A tyrosine stands out from a largely helical site on the target, a phage protein from Chloroflexota. The binder is an antibody Fv, made of heavy and light variable domains.

Target sequence: MSDQLDETLKEKYKDISFDRFVKQWQYDAVSSAGVVHSSITMLVNMIENEEDIDLEEIKTILEIALQSNENTIKKIRFAAKFIEDQTLAKDS

Starting binder: VH: EVQLQQSGTVLARPGASVKMSCEASGYTFTKSYMHWLKKRPGQGLEWIGTIILKSGFASYNQRFKGKAKLTAVTSTSTAYMELSSLTNEDSAVYYCTRNEESDDSPFLLVYWGQGTTLTVSS VL: DIQMTQTTSSLSASLGDRVTISCRASQDIFRLLTWYQQKPDGTVKLLIYYAYFLQSGVPSRFSGSGSGTDYSLTISNLEQEDVANYFCQQGWTFPLTFGGGTKLEIK

Modelled complex:
Amino acid sequence: MSDQLDETLKEKYKDISFDRFVKQWQYDAVSSAGVVHSSITMLVNMIENEEDIDLEEIKTILEIALQSNENTIKKIRFAAKFIEDQTLAKDS
Amino acid sequence: EVQLQQSGTVLARPGASVKMSCEASGYTFTKSYMHWLKKRPGQGLEWIGTIILKSGFASYNQRFKGKAKLTAVTSTSTAYMELSSLTNEDSAVYYCTRNEESDDSPFLLVYWGQGTTLTVSS
Amino acid sequence: DIQMTQTTSSLSASLGDRVTISCRASQDIFRLLTWYQQKPDGTVKLLIYYAYFLQSGVPSRFSGSGSGTDYSLTISNLEQEDVANYFCQQGWTFPLTFGGGTKLEIK
């Protein structure tokens, strides 16, 4: 089935060495996961501390979390393919 | 070249409100996050809030809800922060900062304004 | 909220020295630790992100280390232009929180 990789990530990591990729990818993945965590933490705090809950604010924060989660998945898929390609290059 | 130019020093009395500005130049204003920070002497920076420039949606540190209001005007590439019901505790230097537009992470504060000093005195 | 602590508020050193500035988080921040330099004229530069990576254009005499809750910034071969305030920031969760800073002076 298609494993189409994100075009922005292809550009970001083009011509990158394996050692540099491992380090940069760790940052990119952990940081986007951090946005998901922070968004959810913000929502929990709003619920615990708010008398008036703004549903549009909640929706916006949830949309940020969803986008960041999708970005994290794209980065994981990119790393899997990058590692696979490096392994095949060594065996050839 | 990205630049953030903040408005000048403000002298205010307790109970007043102030609105300060942060004008961006050098690339597309609407495609990133802008953060506002407070710096008092002898203390670390405090995050006030963040505005998503494309949508105008702002989120705030709970400590600053009701104190700060963040807005942006895309036609002038300018973000604003209004501080209300001023007290001596609001005397500080305030910074606007933003991430690199191409960066997924809103937490890397790459570009900084020069700061706006607010002095609240009776 | 995650507290960021820099126990040393000021530090005096000689040209050519190697100095180390510490930063501690109140909980694990998964290496999402950024170092900033604020020069006396007020300008701020991002020096290091993800605890280890130099931002583009930053001299290699700057380096970072750490994980979990304990992090450090090292400046080797100290130069006059390194006179500045150095502060850390965690980027794991909101609210964003910062260390109190360490002012570096040349004696």

Nothing here is measured in a lab: the structures are computed, and each effect is called from a model's assessment of the interface. Residues are numbered sequentially along each chain, not by an antibody convention.

The tyrosine is target Tyr27, initially surrounded by light Leu32, Tyr49, Tyr50 and Phe53 and heavy Leu108. Light CDR-L3 lies along target Gly34 to Met42, while heavy CDR-H2 covers target Glu57 to Ile64. Each variant is compared with the parent sequence, meaning the best design so far.

Heavy Pro106, in CDR-H3, rests against target Val35. Does heavy P106A disrupt the modelled association with the target? No, association is essentially unaffected, and the parent sequence stays. Alanine makes no lasting target contact, while heavy Asp103 gains a hydrogen bond to target Tyr27. Either the proline contact is worth little or the new bond offsets its loss.

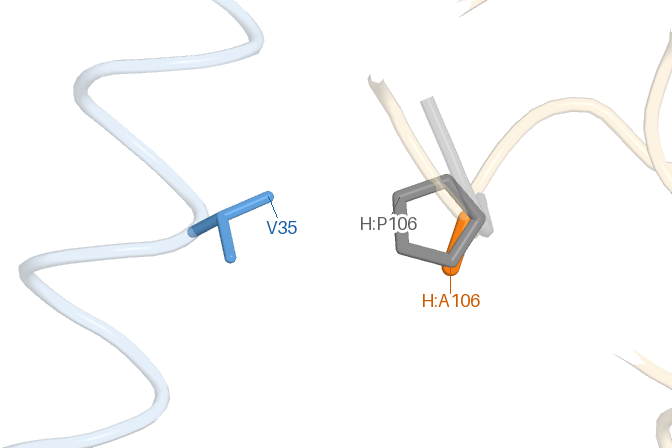
Heavy P106A beside target Val35, with the old side chain in gray, the new one in orange and the target in blue. Throughout, dashed lines are the polar contacts of just the one model drawn; the text counts only contacts that most of the models share.

Light Phe94, in CDR-L3, touches target Ser38 and Met42 and hydrogen-bonds to Ser38 through the backbone. If light F94H were the only difference, would predicted binding remain the same? No, it would increase, and this variant becomes the parent sequence. Histidine keeps the backbone bond and the Met42 contact. Light Trp92 loses its backbone bond to target Ser38, but light Thr93 gains a bond to target His37, heavy Asp104 gains one to target Ser31, and heavy Phe107 reaches Ser38. A smaller, more polar ring may let the loops settle better on this partly polar helix.

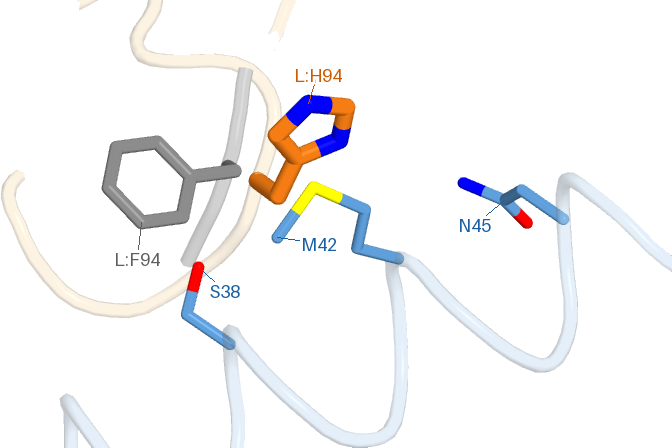
Light F94H with target Ser38, Met42 and Asn45.

Heavy Ser105, in CDR-H3, touches and hydrogen-bonds to target Tyr27, while light Tyr50, in CDR-L2, lies against target Gln26, Tyr27 and Val30. Does heavy S105L + light Y50W make the binder stickier in the model? No, less sticky, so the pair is dropped. Leucine touches Tyr27 but cannot supply the serine's hydroxyl. Tryptophan keeps the tyrosine's partners, yet light Phe53 loses contact with Tyr27. The missing bond or crowding by the larger ring could be responsible.

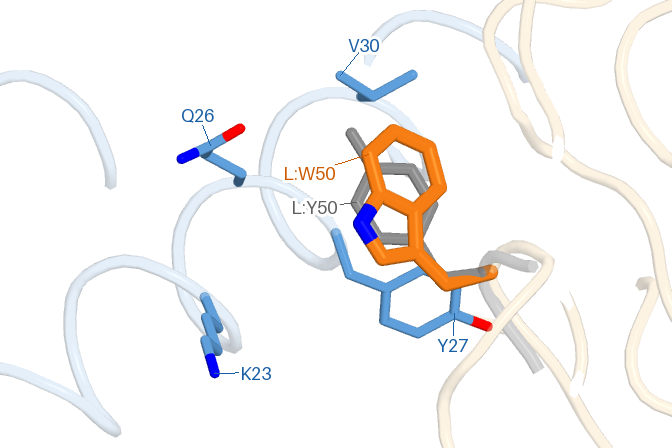
Light Y50W with target Lys23, Gln26, Tyr27 and Val30.

Heavy Phe57, in CDR-H2, covers target Glu57, Thr60 and Ile61, and light Phe53, in CDR-L2, meets target Lys23 and Tyr27. Is heavy F57E + light F53D neutral for predicted binding? No, it is strongly detrimental and is discarded. The model cannot place this binder reliably, so new contacts cannot be read. Both replacements trade an aromatic surface for a negative charge, one beside target Glu57. Lost packing and repulsion are plausible causes, though their shares are unknown.

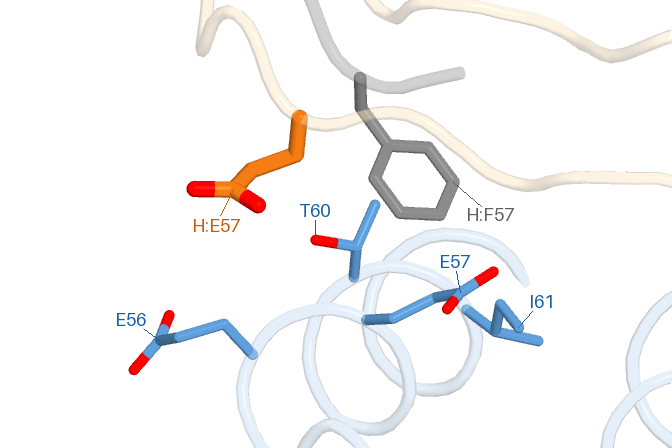
Heavy F57E with target Glu56, Glu57, Thr60 and Ile61.

Heavy Ser105 and light Tyr50 both engage target Tyr27, the latter also reaching target Gln26 and Val30. What happens to predicted affinity with heavy S105G + light Y50L? It falls steeply, and the parent sequence stands. No trustworthy arrangement of the complex emerges. Glycine removes a hydroxyl and adds flexibility, while leucine removes a flat ring, so either could weaken the hold on Tyr27.

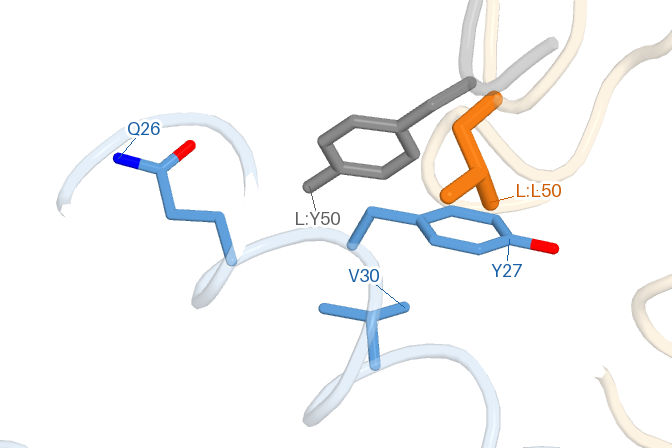
Light Y50L, laid onto the earlier design's pose, with target Gln26, Tyr27 and Val30.

Light Trp92, in CDR-L3, lies over target Gly34 and His37 and hydrogen-bonds to His37. Does light W92N disrupt the computed association? Yes, severely, and the tryptophan is retained. Asparagine finds no stable partner, and the binder repositions. Some new contacts form, but heavy Asp104 loses its bonds to target Ser31 and Asn71, and heavy Gln62 its bond to target Glu51. Glycine leaves an open patch on a helix, which a broad indole probably covers far better than a small amide.

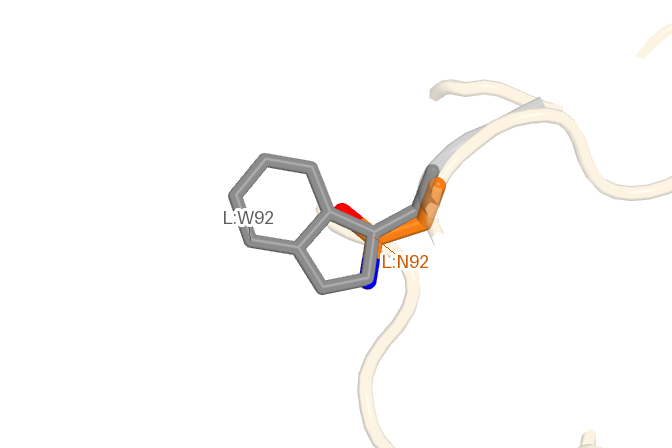
Light W92N, with the old binder laid onto the new pose and no target residue close enough to be drawn.

Light Tyr50 spans target Gln26, Tyr27 and Val30. With light Y50H as the only difference, would predicted binding remain the same? No, it would decrease greatly, so the tyrosine stays. Histidine touches only Tyr27, and the binder sits differently. Light Arg31 and Tyr52 move onto target Tyr27, while light Tyr49 loses its contact there and heavy Ser105 its hydrogen bond. This single replacement suggests that an aromatic ring is not enough, and that tyrosine's particular size and shape matter.

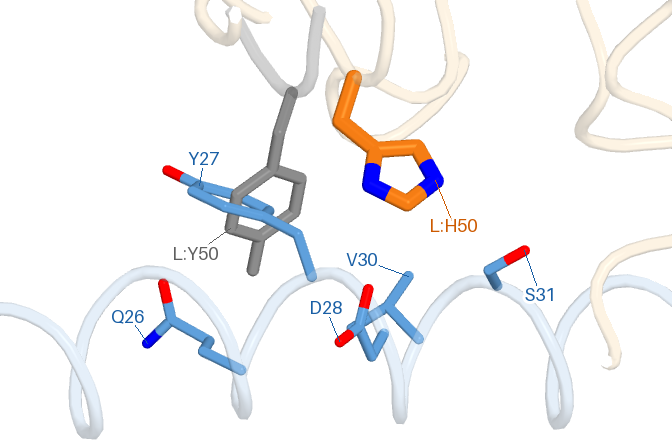
Light Y50H with target Gln26, Tyr27, Asp28, Val30 and Ser31.

Heavy Ser59, in CDR-H2, touches target Met42, and light Thr93, in CDR-L3, hydrogen-bonds to target His37 and Thr41. Is heavy S59T + light T93I expected to make the binder stickier? No, less sticky, and neither is kept. The new threonine only grazes Met42, and isoleucine leans on target Ser38 without the former bonds. Light His94 gains a bond to Ser38, but heavy CDR-H3 loses bonds to target Tyr27 and Ser31. Removing the light Thr93 hydroxyl is a reasonable, though unisolated, explanation.

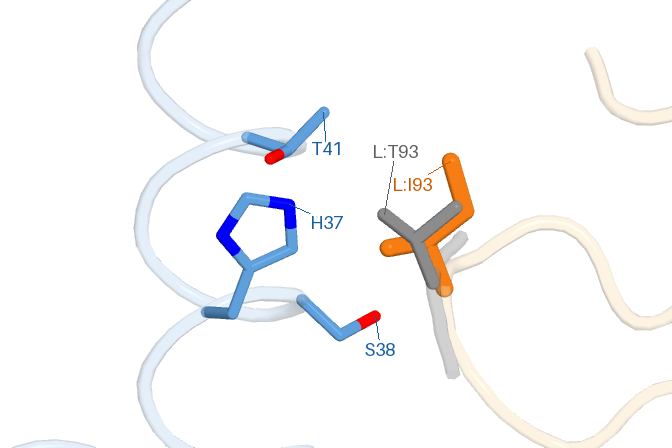
Light T93I with target His37, Ser38 and Thr41.

Light Tyr52, in CDR-L2, just brushes target Gln26. Is light Y52P a neutral change for modelled binding? No, it is highly detrimental and is rejected. The binder settles into another position, with the proline and light Arg31 against target Tyr27. Heavy Phe57 leaves target Ile61, and heavy CDR-H3 again loses bonds to target Tyr27 and Ser31. Since the old contact is so slight, proline's backbone constraint probably distorts the loop carrying light Tyr50 and Phe53.

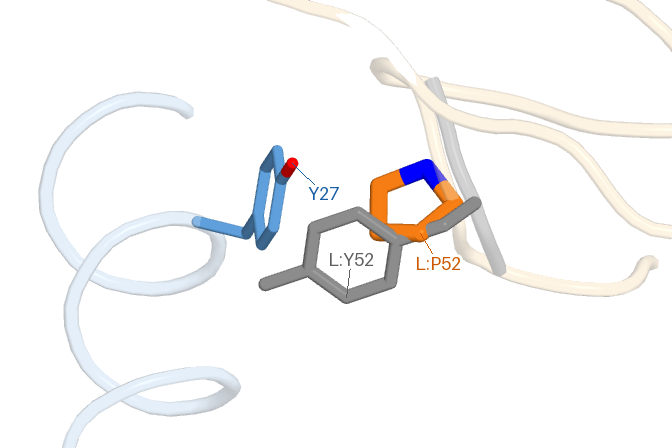
Light Y52P, with the old binder laid onto the new pose, beside target Tyr27.

Light Phe30, in CDR-L1, makes only glancing contact with target Val30. What happens to predicted affinity when light F30P is introduced? It holds about steady, leaving the parent sequence in place. Proline skims Val30 too, and heavy Ile52 gains contact with target Ile64. The phenyl ring apparently contributes little, and this loop seems able to accommodate proline.

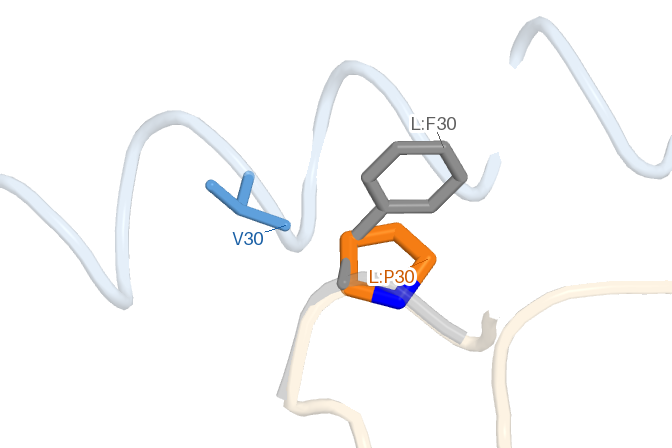
Light F30P beside target Val30.

Heavy Ser105 touches and hydrogen-bonds to target Tyr27, whereas light Leu96, in CDR-L3, has no persistent target partner. Does heavy S105K + light L96P disrupt the predicted association? No, association is promoted, and this variant becomes the parent sequence. Lysine lies along target Tyr27 and Ser31 and forms a salt bridge with target Asp28, despite the like charge of target Lys12 nearby. Proline stays off the target. Light Trp92 regains its backbone bond to target Ser38, while heavy Asp104 loses its bond to Ser31 and heavy Phe107 leaves Ser38. The salt bridge is an attractive explanation, but proline may also help by shaping CDR-L3.

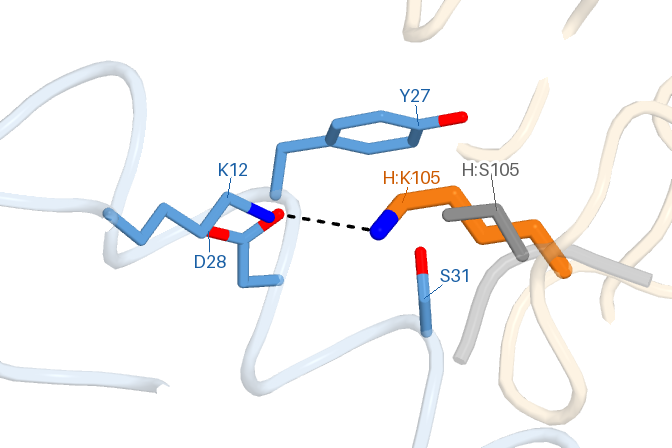
Heavy S105K with target Lys12, Tyr27, Asp28 and Ser31.

Heavy Lys105 now pairs with target Asp28 and touches target Tyr27 and Ser31. If heavy K105R were the only difference, would computed binding remain the same? No, it would decrease, so lysine is carried forward. Arginine keeps the Tyr27 contact but loses Ser31 and the salt bridge. Positive charge alone is evidently insufficient, perhaps because the bulkier guanidinium group fits poorly where lysine's amine reaches Asp28.

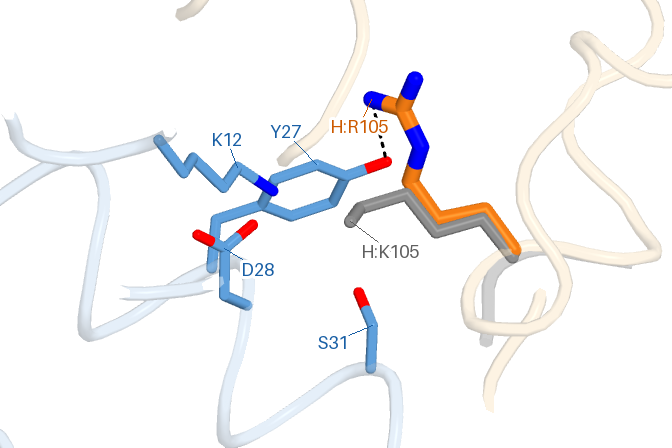
Heavy K105R with target Lys12, Tyr27, Asp28 and Ser31.

Light Trp92 covers target Gly34 and His37, light His94 touches target Ser38, Thr41 and Met42, and both make backbone bonds to Ser38. Does light W92T + H94N make the binder stickier in the prediction? No, much less sticky, and both rings are retained. Threonine keeps only the backbone bond, asparagine merely touches Ser38, and light Thr93 loses its bond to His37. Reduced coverage of the helix is the likely cause, consistent with light W92N, although the replacements cannot be separated here.

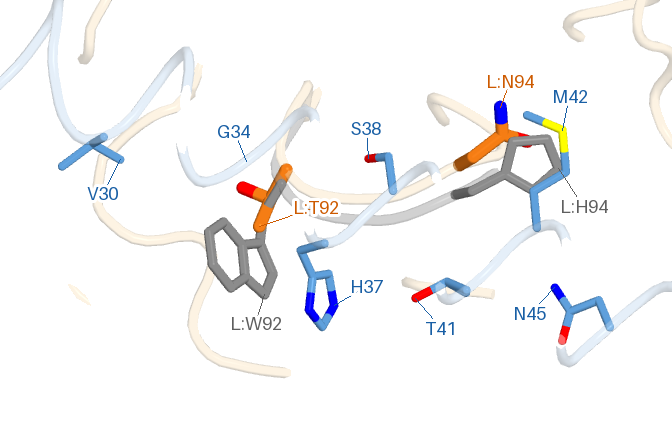
Light W92T + H94N with target residues including Gly34, His37, Ser38, Thr41 and Met42.

Heavy Ile52, in CDR-H2, is only marginally in contact with target Ile64. Is heavy I52V neutral as far as predicted binding goes? Yes, about neutral, and the parent sequence is unchanged. The shorter valine has no regular target contact, which suggests that this peripheral touch adds little.

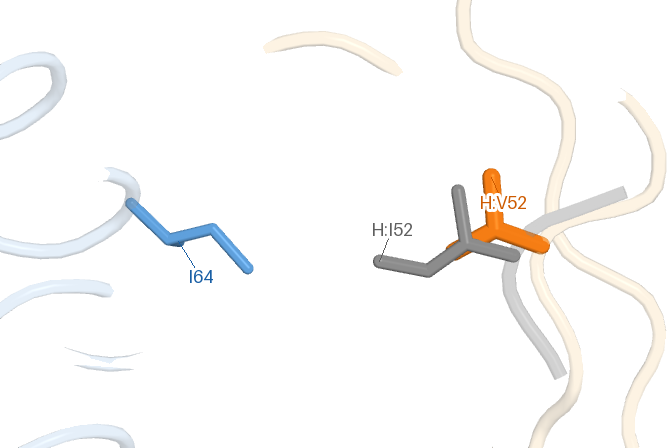
Heavy I52V beside target Ile64.

Heavy Phe57 rests on target Glu57, Thr60 and Ile61, while light Thr93 hydrogen-bonds to target His37 and Thr41. What happens to expected affinity with heavy F57L + light T93P? It falls sharply, and the pair is set aside. Leucine keeps the phenylalanine's partners. Proline touches target Gly34 and His37 and makes a backbone bond to target Ser38, but the threonine's bonds vanish and light Trp92 loses His37 and Ser38. Light Phe53 also leaves target Tyr27. The contacts point toward a disturbed CDR-L3 without clearing the leucine.

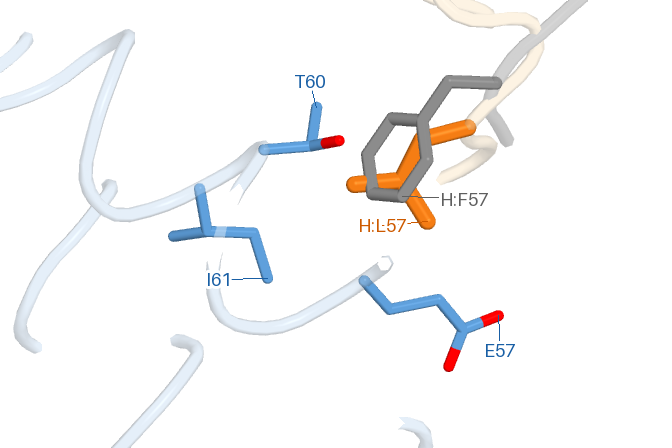
Heavy F57L with target Glu57, Thr60 and Ile61.

The best design overall carries heavy S105K + light F94H + light L96P. It is predicted to bind far better than the starting binder, with moderate confidence in the modelled interface.

Final binder: VH: EVQLQQSGTVLARPGASVKMSCEASGYTFTKSYMHWLKKRPGQGLEWIGTIILKSGFASYNQRFKGKAKLTAVTSTSTAYMELSSLTNEDSAVYYCTRNEESDDKPFLLVYWGQGTTLTVSS VL: DIQMTQTTSSLSASLGDRVTISCRASQDIFRLLTWYQQKPDGTVKLLIYYAYFLQSGVPSRFSGSGSGTDYSLTISNLEQEDVANYFCQQGWTHPPTFGGGTKLEIK

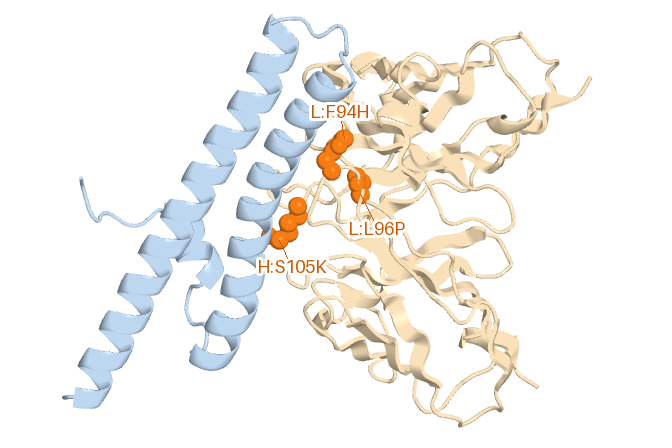
The whole final complex, with the target in pale blue, the binder in pale orange and the side chains that differ from the start as orange spheres.

The predictions favor aromatic cover around target Tyr27, especially from light Tyr50, alongside light Tyr49 and Phe53. Along target Gly34 to Met42, they favor a broad tryptophan at light 92 and histidine at light 94, probably with a hydrogen-bonding threonine between them. At heavy 105, lysine reaching target Asp28 is preferred over arginine, in a design that also carries light Pro96. Heavy Asp104 pairs with target Lys75 and heavy Phe57 covers target Thr60 and Ile61, though neither is tested alone.

Heavy 52, heavy 106 and light 30 tolerate the replacements tried. The predictions argue against shrinking light Tyr50 or Trp92 and against proline at light 52. On the weaker evidence of paired replacements, they also discourage removing the light Thr93 hydroxyl or putting acids in place of the contacting phenylalanines.